An arginine projects from a short helix of the target, a DUF5615 domain-containing protein from Actinomycetota, beside a stretch of leucines and acidic residues. The binder facing this site is an antibody Fv. Every structure and binding outcome here comes from computation, and none is measured.

Target sequence: MRLLLDANLSPKRVGAALEAQGHDVLALAANPRLSALDDPEVLALAADQDRILVTRNCRDFAPLLREWAEAGRSHSGCILIWTLGHQQFDAIIDGVARVLESRPEPSAWGDVTLAL

Starting design: VH: DVQLQESGPSLVKPSQTLSLTCSVTGDSITNQFWSWIRKFPGNRLEYMGYVTYDGKTYYNPSLKSRISITRDTSKNQYYLDLNSVTTEDTATYYCANDRGEYWGQGTLVTVSA VL: DIVLTQSPATLSVTPGNSVSLSCRASQSILIFLHWYQQKSHESPRLLIKYASFRASGIPSRFSGSGSGTDFTLSINSVETEDFGMYFCQQRFEDHSTFGGGTKLEIK

This is the structural model for those sequences.
């Protein structure tokens, strides 16, 4: 699967583990300039690159996703991490992996938002 | 509001070091990324490099052997040092936040014997 | 180096008409393209960030589009204060680069 990890997710712990599972990962926190993107820019980048957005910033992304839906704008999927802290690397990796395995077809992620 | 102001000499001799100061008001320099850009005669802009909010630096590869960007958080200033200048370094030098939202007024530096 | 090629080099327009300025990248820069305006004796002014996001305080007659290698700045109903230089900048990699500029002048 093609993923975009928001800056609140570790590229070294979470990103590398997901890459080892065969996913194509763009981790925003791996580059200082990419980590400075605002949330609307992050969502636009994920949609442009056909990547599933993975983020812990549910508070800011949930209204943006609603705004896109109301405007008829499409995205390539979003995984909102609601209940896991930044340092819960294994739980994040396992949760993301399970959700991706349950929807293995990229086309099944269009405009889909799932919570962990 | 964030404001930036460049200061330093307007004339530098070849082979010397060009040294400029950017003074920042309205925000702490530890809150953003800060950059140096120069504009050559003929309207060509060149990005020189940046310093991060924790003091790491990134430099234009063509300048990497000659450039240093440093900061002093107690003065809320950051600096450009460009070593071994030639007449080709004659340009207007700008400081800016790296997102490009705030720019200094620019300072013309002439490199001439 | 990522080369940004701006065209045309000069664009003459009568106020009230609309124009489009082109910036083409030598490789994909995704959406990491910014547009600046620079008038004589002034510092650059950020117009558009990340291909399509207007910067704070920029009038709605300015808009940006594109991704990958081909980007456009559009100005609907050009006003007299819009004349000057326009530059694109890529911030896809730490080695940022600028285009050569387009001069917008009165016809």
């Amino acid at each position: 699967m093609r993923l975009l990890l928001d800056a609140n997710l570790s590229p070294k712990r979470v990103g590398a583990a997901l890459e080892a599972q065969g996913h194509d990962v763009l981790a925003l926190a791996a580059n200082p300039r990419l980590s400075a993107l605002d949330d609307p820019e992050v969502l636009a980048l994920a949609a442009d690159q056909d990547r599933i957005l993975v983020t812990r910033n549910c508070r800011d992304f949930a209204p943006l996703l609603r705004e896109w839906a109301e405007a008829g704008r499409s995205h390539s999927g979003c995984i909102l991490i609601w209940t896991l802290g930044h340092q819960q690397f294994d739980a994040i990796i396992d949760g993301v992996a399970r959700v991706l395995e349950s929807r293995p077809e990229p086309s099944a992620w269009g405009d889909v938002t799932l919570a962990l | 509001d964030v404001q930036l102001q460049e200061s330093g000499p307007s004339l530098v001799k070849p082979s010397q070091t060009l040294s400029l100061t950017c003074s920042v008001t309205g925000d702490s320099i530890t809150n953003q990324f800060w950059s140096w850009i120069r504009k050559f005669p003929g309207n060509r802009l060149e990005y020189m490099g940046y310093v991060t909010y924790d003091g790491k630096t990134y430099y234009n590869p063509s300048l990497k052997s000659r450039i240093s960007i440093t900061r002093d958080t107690s003065k809320n200033q950051y600096y450009l040092d460009l070593n071994s200048v030639t007449t080709e370094d004659t340009a207007t030098y700008y400081c800016a936040n790296d997102r490009g939202e705030y720019w200094g007024q620019g300072t013309l530096v002439t490199v001439s014997a | 180096d990522i080369v940004l090629t701006q065209s045309p080099a000069t664009l003459s327009v009568t106020p009230g008409n609309s124009v489009s300025l082109s910036c083409r990248a030598s490789q994909s820069i995704l959406i990491f393209l910014h547009w600046y305006q620079q008038k004589s004796h002034e510092s650059p002014r950020l117009l558009i960030k990340y291909a399509s996001f207007r910067a704070s305080g920029i009038p709605s007659r300015f808009s940006g589009s594109g991704s990958g290698t081909d980007f456009t700045l559009s100005i609907n109903s050009v006003e007299t204060e819009d004349f000057g230089m326009y530059f694109c900048q890529q911030r896809f990699e730490d080695h940022s680069t600028f285009g050569g500029g387009t001069k917008l002048e009165i016809k």

Binder residues carry VH or VL and are numbered sequentially along each chain; residues without a prefix belong to the target. The arginine is Arg33, which starts out hydrogen-bonded to VH Tyr47 and salt-bridged to VH Asp98. Each variant is built on, and compared with, the best design so far, called the reference.

## VL positions 30 and 31

In CDR-L1, VL Leu30 rests against Leu45 and Gln49, and VL Ile31 against Leu45 and Asp48. Does VL Leu30→Thr + VL Ile31→Phe strengthen the hold on the target?

No, predicted binding gets much weaker. The variant has no reliable docked position, so its contacts are unknown. Lost nonpolar cover for Leu45 or crowding by the new ring could be responsible.

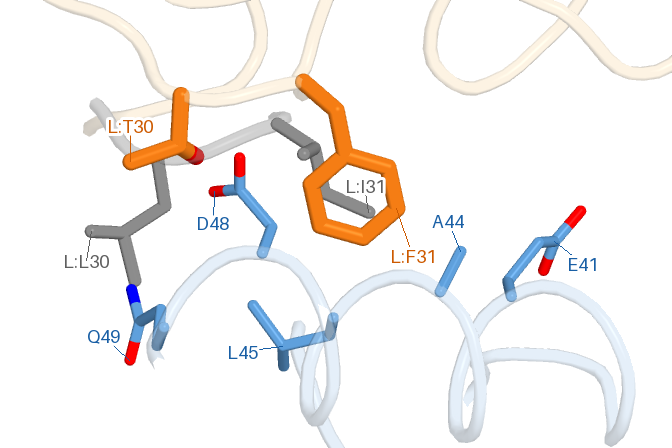
VL Leu30→Thr + VL Ile31→Phe near Leu45, Asp48 and Gln49, with old side chains in gray, new ones in orange and target residues in blue. Throughout, dashed lines are the polar contacts of just the one model drawn; the description keeps to bonds found in a majority of the models.

## VL positions 29 and 30

VL Ile29 has no consistent target contact, while VL Leu30 touches Leu45 and Gln49. Would dropping VL Ile29→Val + VL Leu30→Phe from the panel mean missing a better binder?

No, drop it; predicted binding declines sharply. The complex cannot be modelled with confidence, leaving the cause open. A residue outside the interface can still support its loop, so neither mutation can be excused.

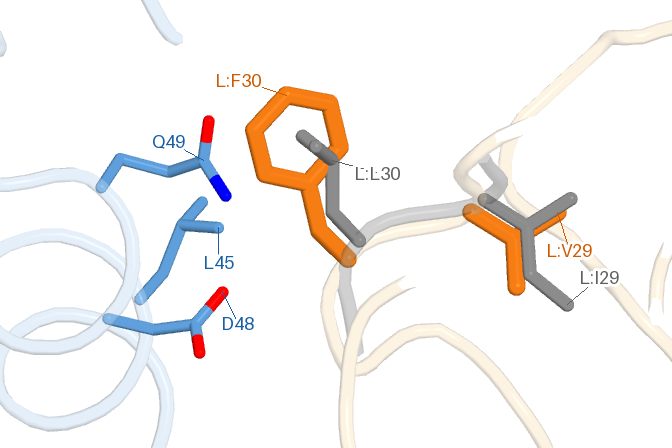
VL Ile29→Val + VL Leu30→Phe, laid onto the reference pose beside Leu45, Asp48 and Gln49.

## VH position 33 and VL position 30

VH Phe33, in CDR-H1, lies against Pro32 and Arg33, and VL Leu30 against Leu45 and Gln49. Is the interaction likely to be reinforced by VH Phe33→Ile + VL Leu30→Tyr?

Yes, it is predicted to be reinforced, and this variant becomes the reference. VH Ile33 keeps both contacts, while VL Tyr30 touches only Gln49. VH Thr52 now reaches Pro32, and VL Phe32 loses Leu37. The smaller isoleucine may let VH settle closer, though the credit cannot be divided between the mutations.

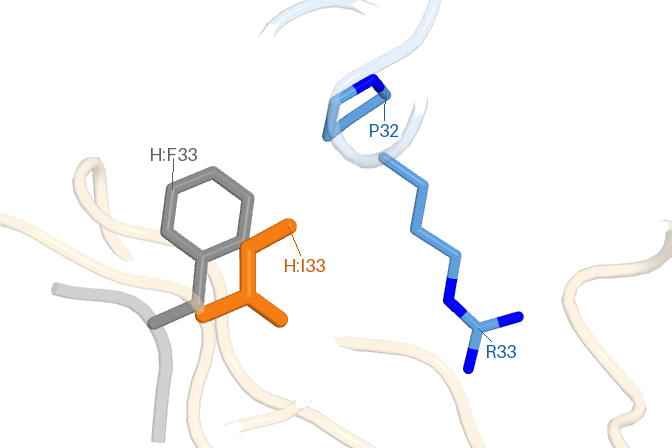
VH Phe33→Ile with Pro32 and Arg33.

## VL position 32

The ring of VL Phe32, in CDR-L1, meets Leu34 and Leu45. Is the effect of VL Phe32→Ile on affinity positive, negative or null?

Strongly positive, by prediction, and the mutation is carried forward. VL Ile32 only grazes Leu34, and VH Thr52 loses Pro32, but VL Tyr30 gains Leu45. Perhaps the rigid ring kept the loop from seating well, and a smaller nonpolar side chain relieves the crowding.

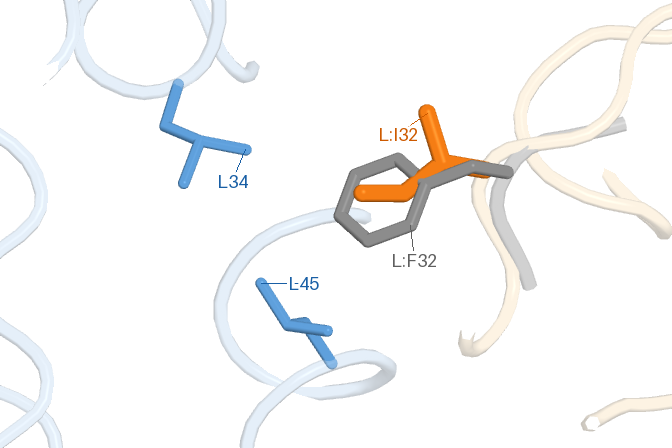
VL Phe32→Ile with Leu34 and Leu45.

## VL position 31

VL Ile31 now sits against Ala44, Leu45 and Asp48. Does VL Ile31→Glu reduce affinity for the target?

Yes, predicted affinity falls steeply. No dependable pose emerges, but the chemistry suggests a reason: glutamate would bring a negative charge next to Asp48 and replace a good hydrophobic partner for Ala44 and Leu45.

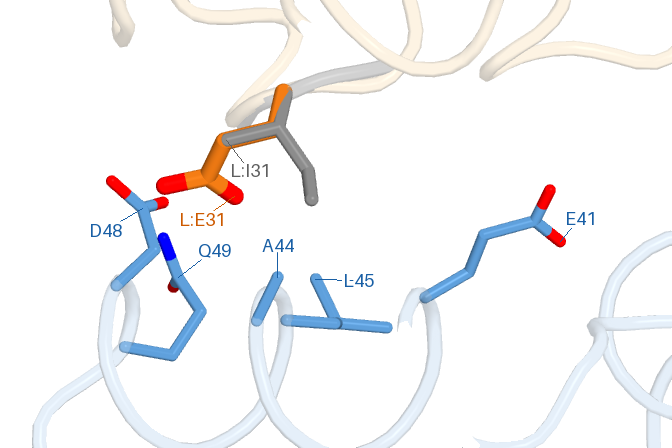
VL Ile31→Glu, laid onto the reference pose beside Ala44, Leu45 and Asp48.

## VL positions 91 and 93

In CDR-L3, VL Arg91 lies against Arg33, bringing two positive charges together, and VL Glu93 has a backbone hydrogen bond with Arg33. Is there any binding benefit from VL Arg91→Val + VL Glu93→Pro?

Yes, a predicted benefit, making this the new reference. VL Val91 still touches Arg33 and, like VL His95, gains a backbone hydrogen bond with it. VL Pro93 makes a backbone hydrogen bond with Asn31, VL Asp94 also bonds to Asn31, and VH Thr52 regains Pro32. Relief of repulsion and a stiffer loop are both plausible contributors.

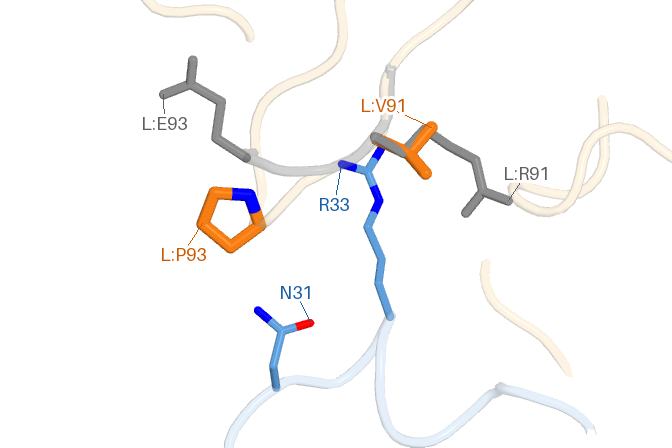
VL Arg91→Val + VL Glu93→Pro with Asn31 and Arg33.

## VL positions 32, 52 and 94

VL Ile32 brushes Leu34, VL Ser52 in CDR-L2 has no lasting contact, and VL Asp94 hydrogen-bonds with Asn31 and, through backbone, Arg33. Does VL Ile32→Met + VL Ser52→Gln + VL Asp94→His strengthen the hold?

Yes, it strengthens predicted binding, and all three mutations are kept. VL Met32 packs against Leu34, and VL Gln52 skims Ala44 and Arg73. VL His94 trades the Asn31 bond for contact with Pro32 while keeping its Arg33 bond, and VL Ser96 adds another to Arg33. The fuller packing may outweigh two other losses: VL Lys49's salt bridge with Asp38 and VL Val91's packing against Arg33. No single mutation can claim the gain.

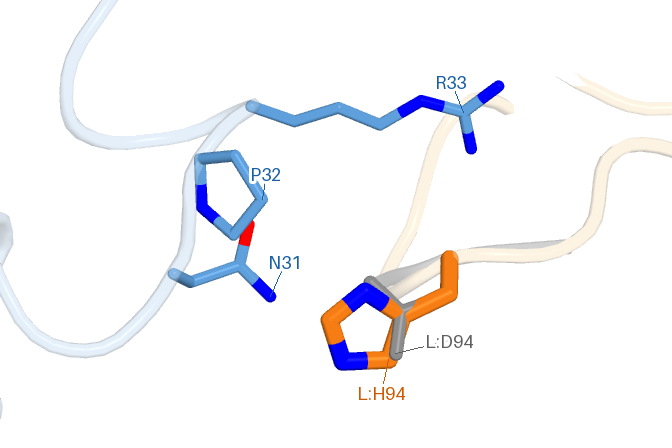
VL Asp94→His with Asn31, Pro32 and Arg33.

## VH positions 33 and 50

VH Ile33 covers Pro32 and Arg33, and VH Tyr50, in CDR-H2, flanks Arg33. Would leaving out VH Ile33→Thr + VH Tyr50→Arg mean missing a better binder?

No, predicted binding drops heavily. VH Thr33 loses its contacts, and VH Arg50 puts a positive charge near Arg33. VH Thr52 leaves Pro32, and VH Arg99 loses its bonds to Ala36 and Asp38, despite small packing gains in VL. Repulsion and reduced nonpolar contact probably loosen the VH side together.

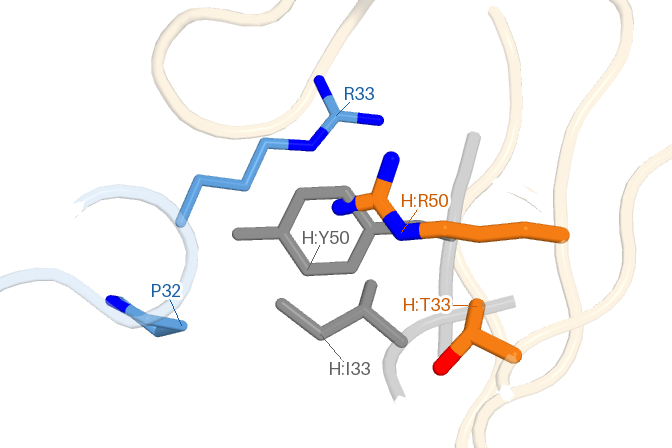
VH Ile33→Thr + VH Tyr50→Arg with Pro32 and Arg33.

## VH position 53

VH Tyr53, in CDR-H2, makes no regular contact with the target. Is VH Tyr53→Arg likely to reinforce the interaction?

No, predicted binding is left about as is, and the reference stays. VH Arg53 makes only glancing contact with Ala36, apparently too peripheral to matter much.

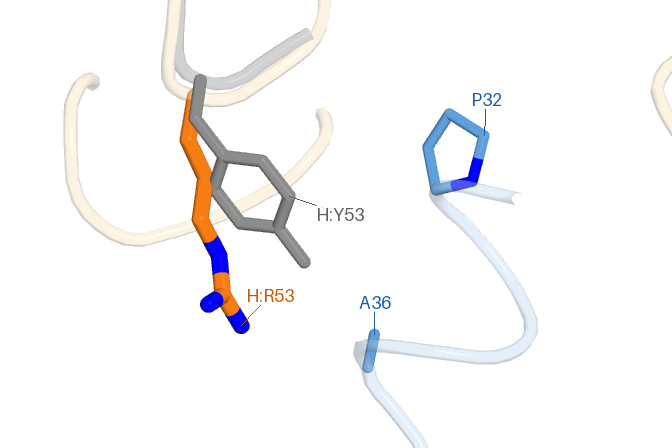
VH Tyr53→Arg with Pro32 and Ala36.

## VL positions 50 and 93

VL Tyr50, in CDR-L2, leans on Leu37 and Glu41, and VL Pro93 has its backbone bond with Asn31. Is the effect of VL Tyr50→Phe + VL Pro93→Tyr positive, negative or null?

Strongly negative, in the prediction. VL Phe50 preserves both contacts, but CDR-L3 rearranges its bonds. VL Tyr93 and VL Phe92 make backbone bonds with Arg33 and Asn31 respectively, while VL Val91, VL His95 and VL Ser96 lose theirs to Arg33. This points toward the missing proline, without clearing the other mutation.

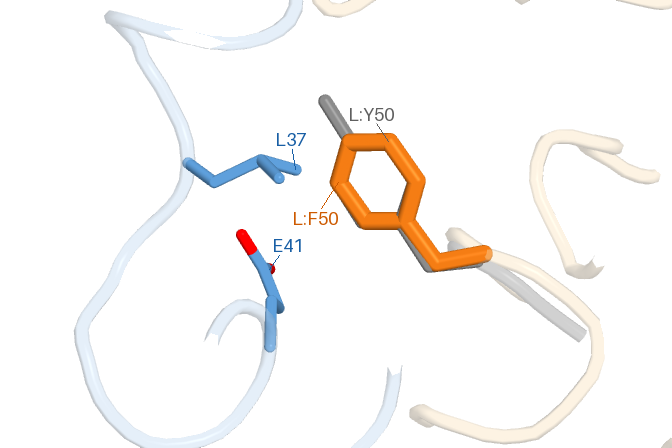
VL Tyr50→Phe with Leu37 and Glu41.

## VL positions 50 and 92

VL Tyr50 contacts Leu37 and Glu41, and VL Phe92, in CDR-L3, contacts Leu34. Does VL Tyr50→His + VL Phe92→Tyr reduce affinity?

Yes, it reduces predicted affinity. Both new rings keep the old contacts, VL His50 adds a hydrogen bond to Glu41, and VL Lys49 recovers its salt bridge with Asp38. These contacts do not explain the decline.

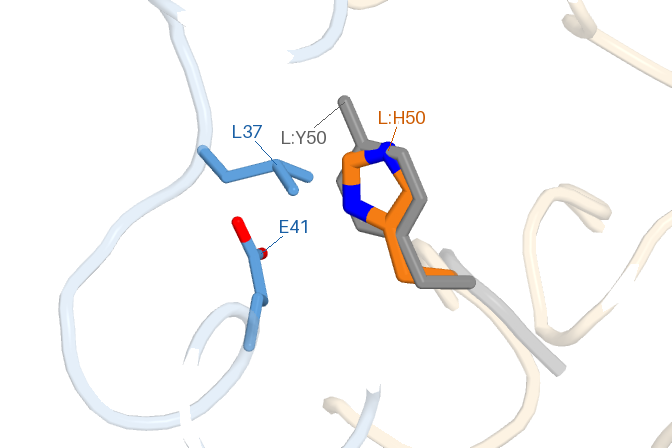
VL Tyr50→His with Leu37 and Glu41.

## VL position 53

VL Phe53, in CDR-L2, spans Pro40, Glu41 and Ala44. Is there any binding benefit from VL Phe53→Asn?

None; it is a serious predicted liability. VL Asn53 retains just a faint contact with Glu41. A short polar side chain presumably cannot cover this patch of helix as the broad ring does.

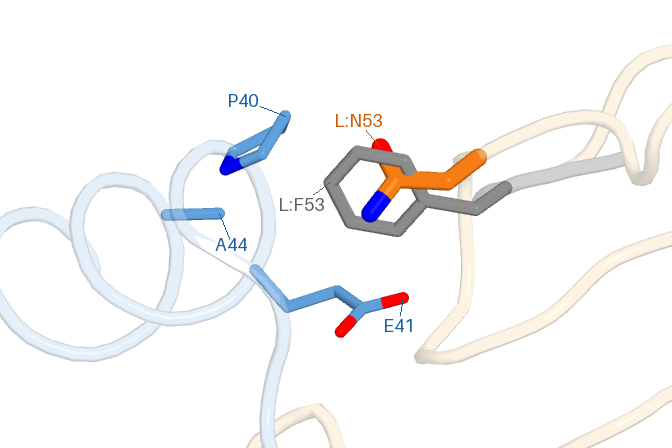
VL Phe53→Asn with Pro40, Glu41 and Ala44.

## VH positions 33 and 98, VL position 52

VH Ile33 touches Pro32 and Arg33, VH Asp98 in CDR-H3 pairs with Arg33's charge, and VL Gln52 skims Ala44 and Arg73. Does VH Ile33→Pro + VH Asp98→Tyr + VL Gln52→Trp strengthen the hold?

No, predicted binding gets far weaker, with no trustworthy pose to inspect. Removing Arg33's salt-bridge partner is a natural suspect, but proline could also distort CDR-H1, and tryptophan adds considerable bulk.

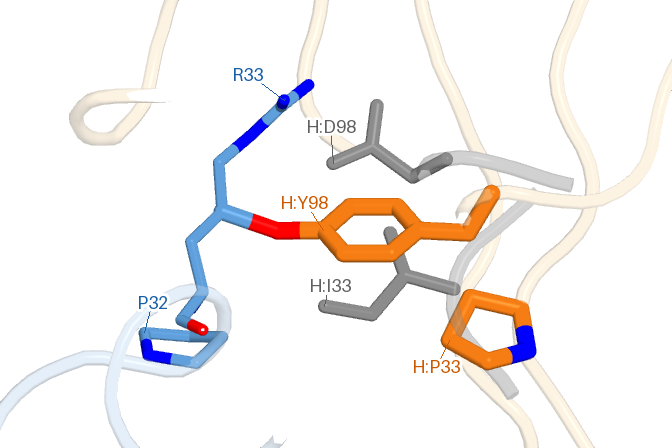
VH Ile33→Pro + VH Asp98→Tyr with Pro32 and Arg33.

## VL positions 53 and 93

VL Phe53 covers Pro40, Glu41 and Ala44, and VL Pro93 bonds through backbone with Asn31. Would skipping VL Phe53→Ile + VL Pro93→Thr mean missing a better binder?

No, predicted binding is much poorer. VL Ile53 finds no stable contact, suggesting that hydrophobicity alone is insufficient. VL Thr93 makes a backbone bond with Arg33, but VL Val91, VL His95 and VL Ser96 lose theirs to that residue, just as with tyrosine at VL position 93. Both sites may contribute.

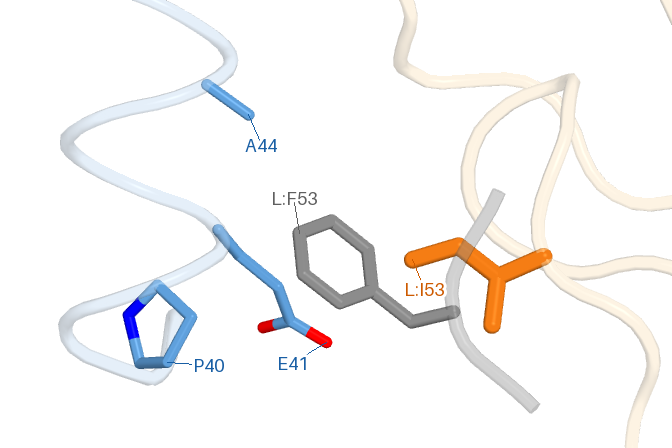
VL Phe53→Ile with Pro40, Glu41 and Ala44.

## VL positions 53 and 91

VL Phe53 lies across Pro40, Glu41 and Ala44, and VL Val91 has a backbone bond with Arg33. Is VL Phe53→Ala + VL Val91→Ile likely to reinforce the interaction?

No, it is predicted to be badly undermined. VL Ala53 falls out of contact. VL Ile91 keeps the bond and adds packing against Arg33, VL His94 bonds to Asn31, and VL Ser96 loses Arg33. The missing ring is the likelier cause, given the result with asparagine alone.

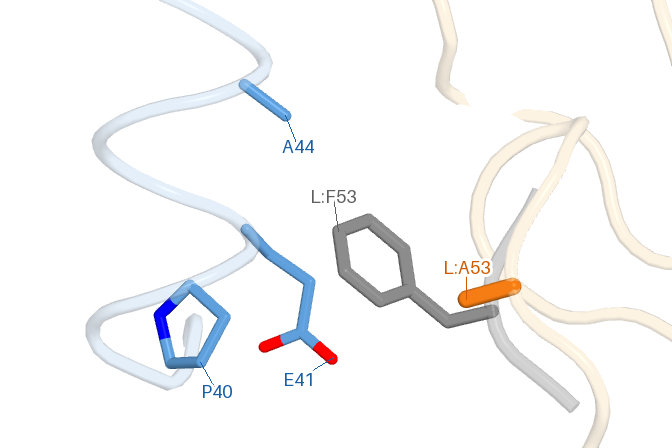
VL Phe53→Ala with Pro40, Glu41 and Ala44.

## The resulting design

The best design carries VH Phe33→Ile + VL Leu30→Tyr + VL Phe32→Met + VL Ser52→Gln + VL Arg91→Val + VL Glu93→Pro + VL Asp94→His. Its interface is confidently modelled, and its predicted binding is far better than the starting design's.

Final design: VH: DVQLQESGPSLVKPSQTLSLTCSVTGDSITNQIWSWIRKFPGNRLEYMGYVTYDGKTYYNPSLKSRISITRDTSKNQYYLDLNSVTTEDTATYYCANDRGEYWGQGTLVTVSA VL: DIVLTQSPATLSVTPGNSVSLSCRASQSIYIMLHWYQQKSHESPRLLIKYAQFRASGIPSRFSGSGSGTDFTLSINSVETEDFGMYFCQQVFPHHSTFGGGTKLEIK

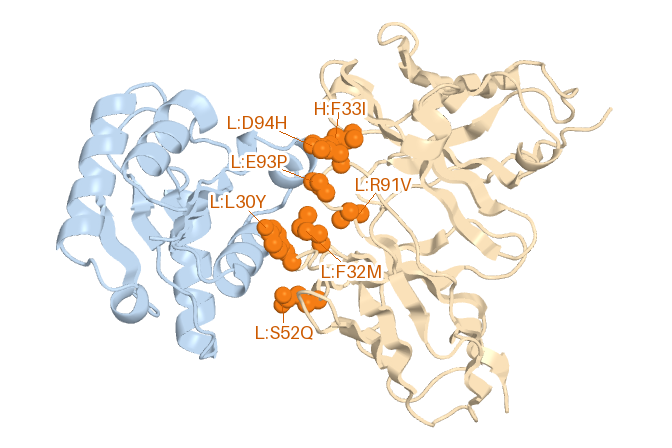
The whole final complex, with the target pale blue, the binder pale orange and side chains that differ from the start as orange spheres.

## What the target wants

Around Arg33, the predictions favor an acidic partner at VH Asp98, packing from VH Ile33 and VH Tyr50, and hydrogen bonds from VH Tyr47 and CDR-L3. That loop does best with neutral VL Val91 and with VL Pro93, which appears to hold it in shape. These preferences rest on combined mutations. Nearby, VH Arg99 meets the acidic Asp38 and Glu41, and VL Lys49 meets Glu41.

Along the helix from Pro40 to Gln49, the predictions favor a broad ring at VL Phe53 and a nonpolar side chain at VL Ile31, both supported by single mutations, with VL Tyr30 and VL Tyr50 alongside. Beside Leu34, VL position 32 fares better with isoleucine or methionine than with phenylalanine.

They disfavor positive charge close to Arg33, negative charge beside Asp48, smaller side chains at VL position 53, and loss of the CDR-L3 proline.